Side-chain replacements in a minibinder against ribosomal protein bS16

The site on small ribosomal subunit protein bS16, from unclassified Acidobacteriota, posed a mixed chemical problem. Its arginines, with charged tips on long aliphatic stems, lay among tyrosines, alanines and leucines, so a binder had to accommodate charge and nonpolar surface side by side.

Target sequence: MLVIRLSRAGTKNKPFYRVVVSESARTPRSKITDQIGYYDPKRKPEVVKIDVAKAENWIKQGAHASPTVKRLLQRARAAGALA

The starting design, a 94-residue minibinder, met this site with its first two helices.

Starting sequence: GDEEEDEEEVVRRLEKSYPYYFRRGLKIYLETGSEEVLRAMANLLSVTYDVSEESLVRLFKRNPELMKRIAEYWSRLSVEEARELIEEEIEKAQ

Backbone model:
């Protein structure tokens, strides 16, 4: 089963997250099928960059978005509409 | 594990930004009537309150005061403090 989820990168004190599509049986940091964005919570304001069109296409193909990715998509849509 | 707790905390942080985007959306929508902006505002509420984006768009068009009340609650209260109040407003509008 494909999942859209966060894959932690960066250091212990400076977390940085990639938004990835991967098999649910794999760890988030192992082999991935696609990378569609990132989330940097240490910026002020925090940075959310996600390719919404790619995410929607993967979901149409049966991928499941994690709760965090659902929120990232909501925020990315809001940011795009309000630009 | 720690990744699961991180993910829950990230969700909480992201939701704390929703009042800002909702207030900006309301201002733009009242000035322009943009359907795209209205849908983005509705989308911000859809997961938390378990109401489809399409239903919320219809509610907002039928009852523009609902949007203003939600924005008002989020100006005075945290997302967590406003949760029940906003839920009740949405239920009444349905």
């Amino acid at each position: 089963m494909l999942v859209i989820r966060l894959s932690r990168a960066g250091t212990k004190n400076k977390p940085f997250y990639r938004v990835v599509v991967s098999e649910s049986a794999r760890t988030p940091r192992s082999k991935i099928t696609d990378q569609i964005g990132y989330y940097d919570p240490k910026r002020k304001p925090e940075v959310v960059k996600i390719d919404v069109a790619k995410a929607e296409n993967w979901i149409k193909q049966g991928a499941h978005a994690s709760p965090t990715v659902k929120r990232l998509l909501q925020r990315a849509r809001a940011a795009g509409a309000l630009a | 594990g720690d990744e699961e707790e991180d993910e829950e905390e990230v969700v909480r942080r992201l939701e704390k930004s929703y009042p800002y985007y909702f207030r900006r959306g309301l201002k733009i929508y009242l000035e322009t009537g943009s359907e795209e902006v209205l849908r983005a505002m509705a989308n911000l509420l859809s997961v938390t309150y378990d109401v489809s984006e399409e239903s919320l768009v219809r509610l907002f068009k039928r009852n523009p005061e609902l949007m203003k009340r939600i924005a008002e609650y989020w100006s005075r209260l945290s997302v967590e403090e406003a949760r029940e109040l906003i839920e009740e407003e949405i239920e009444k509008a349905q």

All structures and all changes in binding described here came from computation, and none from measurement. Each trial made one or more replacements in the best binder so far, called the reference, and was compared with it.

Trial 1. Following R13→K, predicted affinity for the target decreased relative to the reference. In helix 1 of the binder, R13 had only grazed target residues Y39, P41 and E46. Lysine preserved the positive charge, yet the variant could not be placed reliably on the target. The marginal contacts of the arginine did not explain the loss.

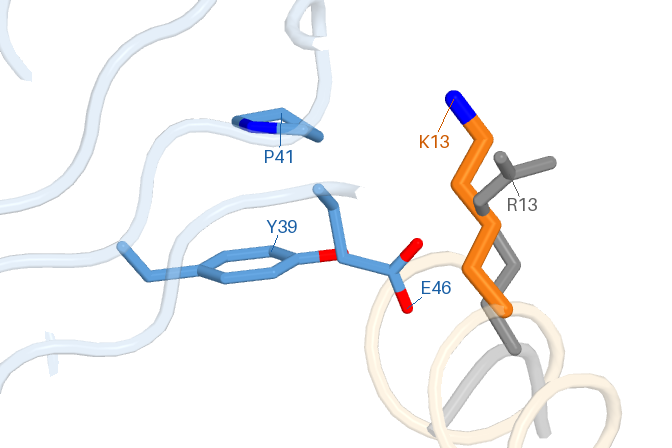
Binder replacement R13→K, with the old side chain in gray, the new one in orange and target residues Y39, P41 and E46 in blue. The close-ups each come from a single predicted structure, whose polar contacts are dashed; the text goes by what most predictions agree on, which may be fewer bonds.

Trial 2. With the reference as the baseline, T48→W lowered predicted affinity. T48, in helix 2 of the binder, had lain just within reach of target R71, and no dependable binding geometry emerged for the variant. The indole may have been too bulky for a space occupied by a small polar residue.

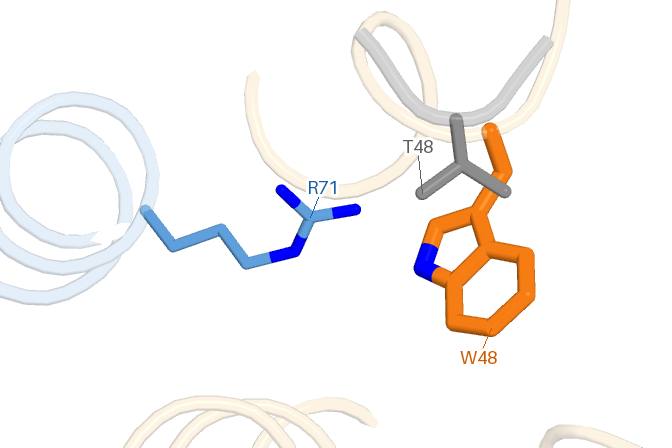
Binder replacement T48→W beside target R71.

Trial 3. In modelled binding, the Y18→D/Y21→D variant was impaired. On binder helix 1, Y18 had hydrogen-bonded to the target's R71 backbone and to Q74, against which it also rested. Y21 had hydrogen-bonded to target R75 and covered R75, A78, A79 and L82. The variant's position on the target was uncertain. Negative charge near the arginines apparently did not compensate for the lost rings, although this trial could not separate the replacements.

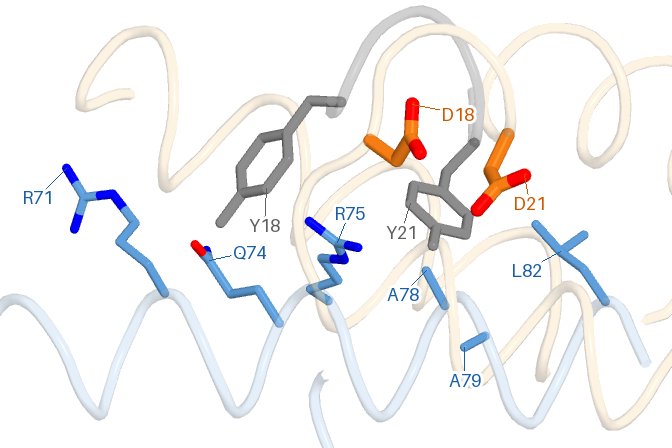
Y18→D/Y21→D laid onto the earlier design's pose, with target R71, Q74, R75, A78, A79 and L82.

Trial 4. L14→Y/L44→H, when placed in the reference, shifted computed binding unfavorably. L14 in binder helix 1 had nestled among target Y39, R71 and L72, while L44 in helix 2 had leaned on target Q74 and A78. The variant gave no trustworthy complex. Rigid, more polar rings may have fitted these spaces poorly, but neither replacement could be blamed individually.

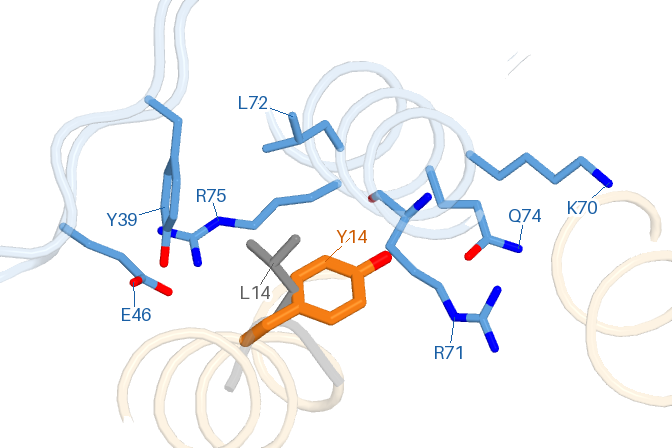
L14→Y laid onto the earlier design's pose, among target Y39, E46, K70, R71, L72, Q74 and R75.

Trial 5. Expected affinity decreased after Y18→D alone. The replacement removed the tyrosine that had engaged target Q74 and the backbone of R71, and the binding mode again became uncertain. This replacement was therefore unfavorable even with binder Y21 intact, possibly because a short carboxylate was costly to shield from water at the interface.

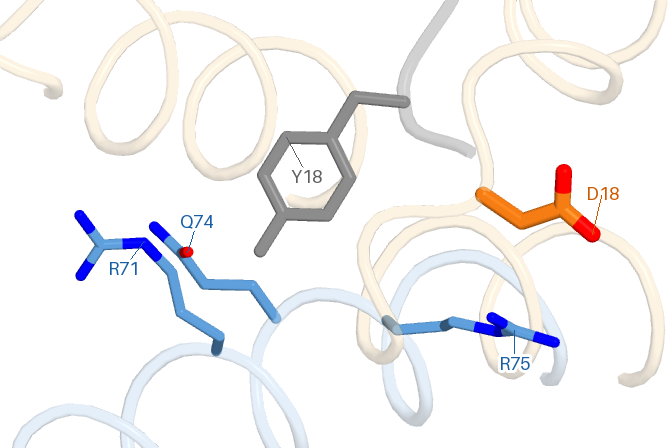
Y18→D laid onto the earlier design's pose, near target R71, Q74 and R75.

Trial 6. Against the reference, V11→M/Y18→L raised predicted affinity. In binder helix 1, M11 lay against target T68 and R71, as valine had. L18 gave up the tyrosine's hydrogen bonds and only brushed target R75. Elsewhere, binder L14 gained packing and a backbone hydrogen bond with target R75, and binder D6 settled against target Y17, while binder E15 lost its salt bridge and packing with target R71. The tyrosine's hydrogen bonds were thus dispensable in this setting, although neither replacement could be credited alone. Both were carried forward in the new reference.

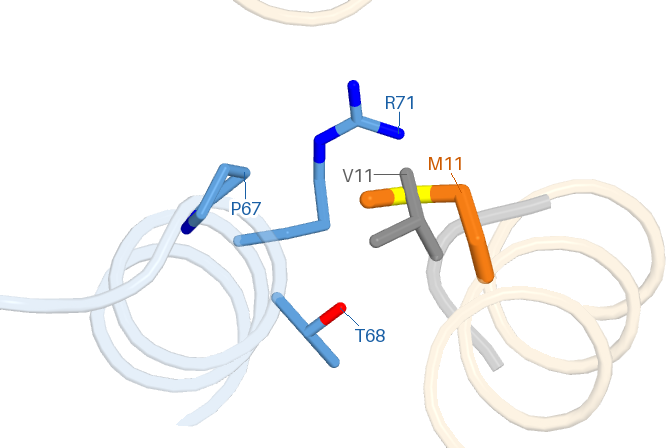
Binder replacement V11→M with target P67, T68 and R71.

Trial 7. The V37→Y variant was impaired in predicted binding. From binder helix 2, tyrosine contacted target L82 as valine had, and binder A40 also came against L82. However, binder I28 lost contact with target L82, binder E36 parted from target A81, and a hydrogen bond between binder Y21 and target E46 disappeared. The larger side chain probably disturbed the fit of its neighbors.

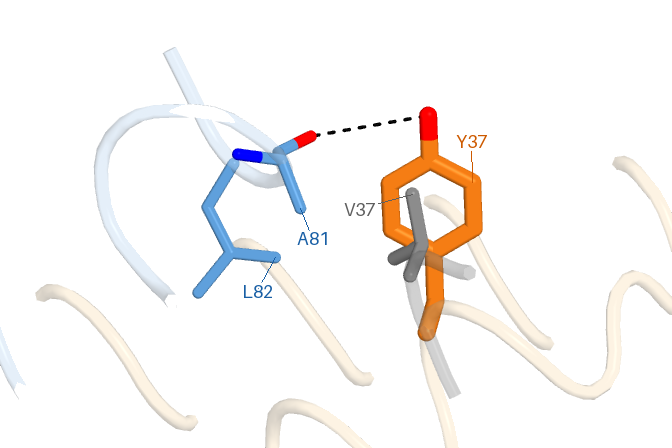
Binder replacement V37→Y next to target A81 and L82.

Trial 8. Introducing D6→E left modelled binding about where it was. In binder helix 1, glutamate kept the salt bridge to target R8 and the contact with Y17, and it added a hydrogen bond to Y17. It no longer packed against R8, and binder V47 lost contact with target R71. Either acid appeared able to serve the arginine, and the reference kept D6.

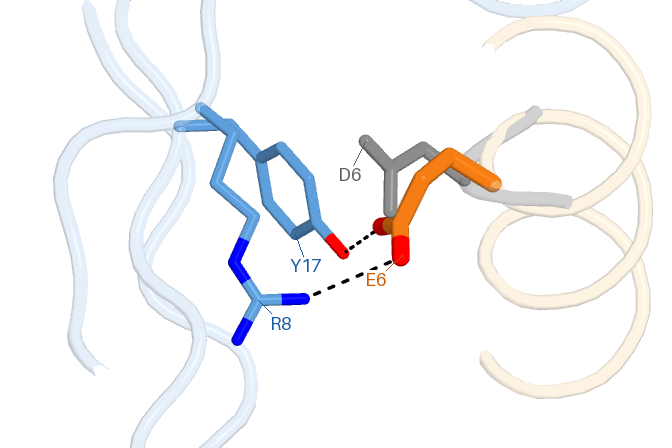
Binder replacement D6→E with target R8 and Y17.

Trial 9. Following S17→A, computed affinity was roughly maintained. S17 in binder helix 1 had hydrogen-bonded to target E46 and R75, which alanine scarcely reached. Binder Y21 moved its hydrogen bond to the backbone of target E46, binder A40 took over from V37 against target L82, and binder D6 lost its salt bridge to target R8. The serine's bonds seemed to bring little net benefit, perhaps because water could satisfy the same groups. The replacement was not retained.

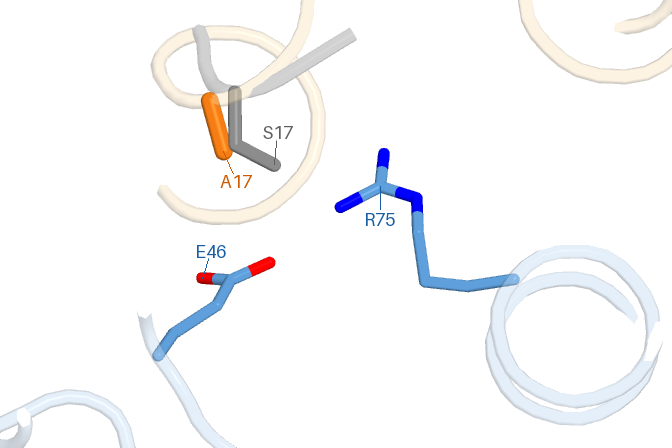
Binder replacement S17→A near target E46 and R75.

Trial 10. Relative to the reference, L44→T lowered expected affinity. The helix 2 leucine had rested on target Q74 and A78 and made a backbone hydrogen bond to Q74, whereas threonine held no lasting contact. Binder E7 gained contact with target L6, but binder D6, Y21 and V47 lost interactions with target R8, E46 and R71, respectively. Threonine was probably too short and polar to stand in for leucine.

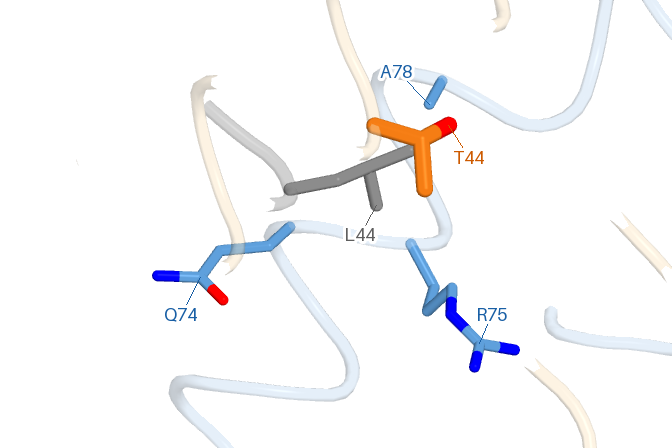
Binder replacement L44→T opposite target Q74, R75 and A78.

Trial 11. Predicted binding of the V37→M variant was impaired. V37 in binder helix 2 had touched target L82, and with methionine the complex could not be modelled with confidence. Together with the tyrosine result, this suggested that the position suited a compact side chain better than a larger one, whether flexible or aromatic.

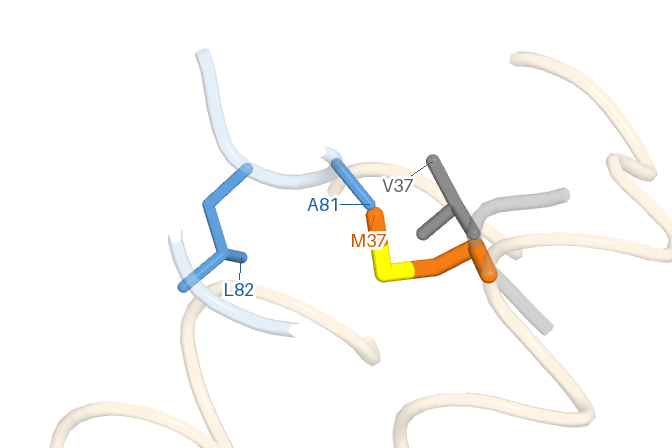
Binder replacement V37→M next to target A81 and L82.

Trial 12. A40→I, when placed in the reference, produced a large favorable shift in predicted binding. In binder helix 2, alanine had contacted only target A78, whereas isoleucine spanned A78, A81 and L82. Binder N43 gained a hydrogen bond to target Q74, and binder E36 lost contact with target A81. The branched hydrocarbon probably filled spare room over the target's small alanines and buried more nonpolar surface. This variant became the reference.

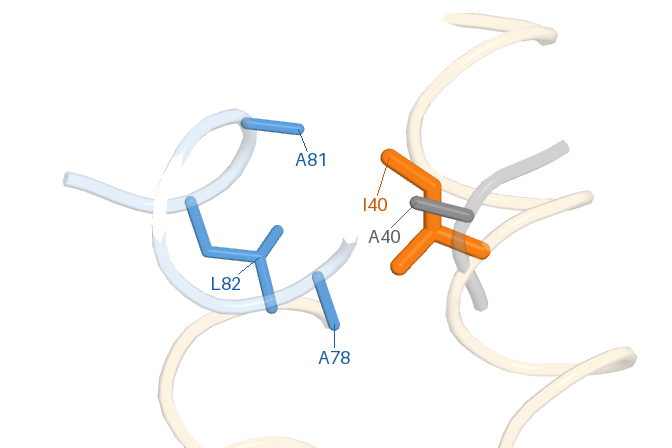
Binder replacement A40→I with target A78, A81 and L82.

Trial 13. Modelled affinity decreased following Y21→H. The helix 1 tyrosine had hydrogen-bonded to target E46 and lain across E46, R75, A79 and L82. Histidine preserved the hydrogen bond but packed only against R75, and binder L44 lost contact with target A78. The reach of the ring therefore seemed to matter beyond its ability to form a hydrogen bond.

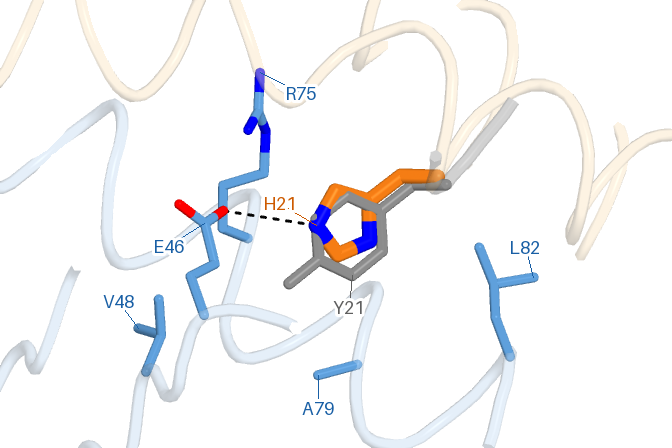
Binder replacement Y21→H among target E46, V48, R75, A79 and L82.

Trial 14. With the reference as the baseline, Y21→W raised computed affinity. Tryptophan retained the hydrogen bond to target E46 and the contacts with R75, A79 and L82, and it packed against P45 in place of E46. Binder R24 gained packing with target L82, while binder E7 lost a hydrogen bond to target T68. The indole plausibly offered a broader nonpolar face while still supplying a hydrogen-bond donor. W21 was carried forward.

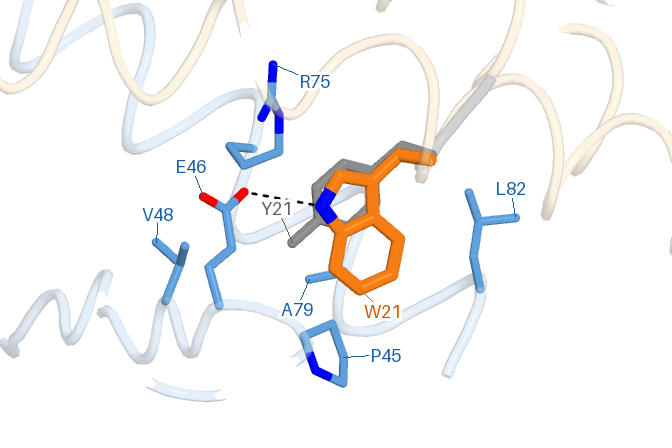
Binder replacement Y21→W among target P45, E46, V48, R75, A79 and L82.

Trial 15. In predicted binding, the R13→A/E87→R variant was essentially unchanged. In the reference, binder R13 lay against target P41, close to the like charge of K42. Alanine removed that charge but made only glancing contact with target Y39, P41 and E46. Position 87, in binder helix 5, had no persistent target contact with either side chain. Binder D6 gained a salt bridge to target R8 and binder E9 a hydrogen bond to target Y17, while binder T48 lost its hydrogen bond to target R71. These effects may have cancelled, and neither replacement was kept.

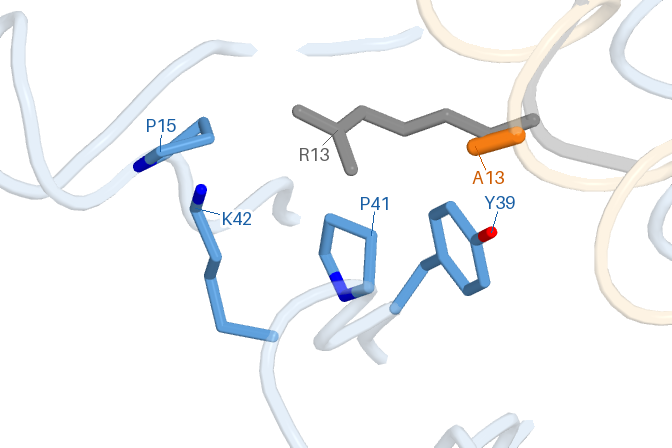
Binder replacement R13→A near target P15, Y39, P41 and K42.

Trial 16. Placing E3→Q/G25→A in the reference shifted expected binding unfavorably. In binder helix 1, E3 had formed a salt bridge with target R5 and rested on P28, whereas glutamine only skimmed R5, L6 and P28. Farther along that helix, A25 made closer contact with target L82 than glycine had, but binder R24 lost its packing there. The missing charge pair, crowding near L82 or both could have been responsible.

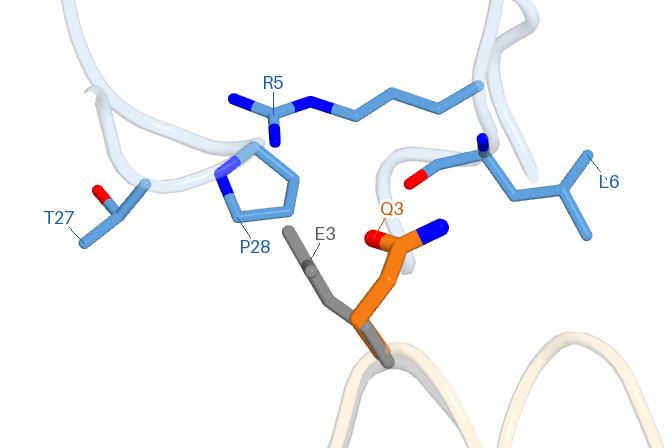
Binder replacement E3→Q with target R5, L6, T27 and P28.

The best design overall was the reference established in trial 14, which carried V11→M/Y18→L/Y21→W/A40→I. Its predicted binding was far better than that of the starting design, and its interface was modelled with confidence.

Final sequence: GDEEEDEEEVMRRLEKSLPYWFRRGLKIYLETGSEEVLRIMANLLSVTYDVSEESLVRLFKRNPELMKRIAEYWSRLSVEEARELIEEEIEKAQ

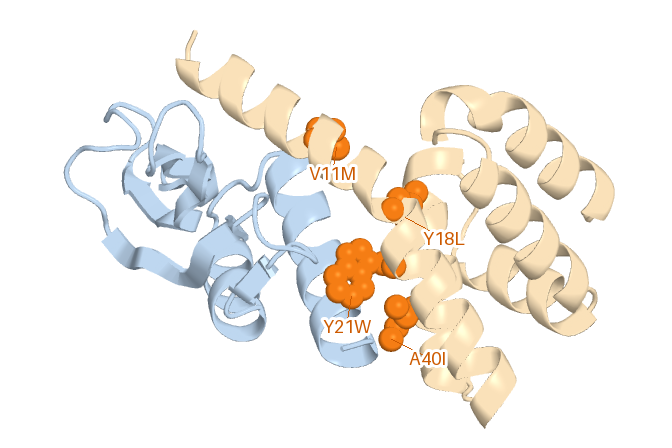
The whole final complex, with the target in pale blue, the binder in pale orange and the side chains that differ from the start as orange spheres.

The predictions favored a binder that covered the target's helical surface from T68 to L82 with well-fitted nonpolar side chains. The clearest preferences were for isoleucine at binder position 40, over target A78 and L82, and for a large aromatic hydrogen-bond donor at position 21, where tryptophan surpassed tyrosine and histidine fell short. Binder M11 and L18 were favored as a pair. Leucine was preferred to threonine at position 44, and compact valine to larger residues at position 37. Binder V10 and L14 supplied aliphatic packing around target Y39, although neither was varied alone.

At the polar edge, the predictions were consistent with acids at binder positions 3 and 6, facing target R5 and R8, though the evidence for position 3 came from a double replacement. Alanine was tolerated at position 17 and, alongside E87→R, at position 13. The changes to avoid, by these predictions, were aspartate at binder position 18 despite the nearby arginines, lysine at 13, the pairing of tyrosine at 14 with histidine at 44, bulky residues at 37 or 48, and smaller polar residues at 21 or 44.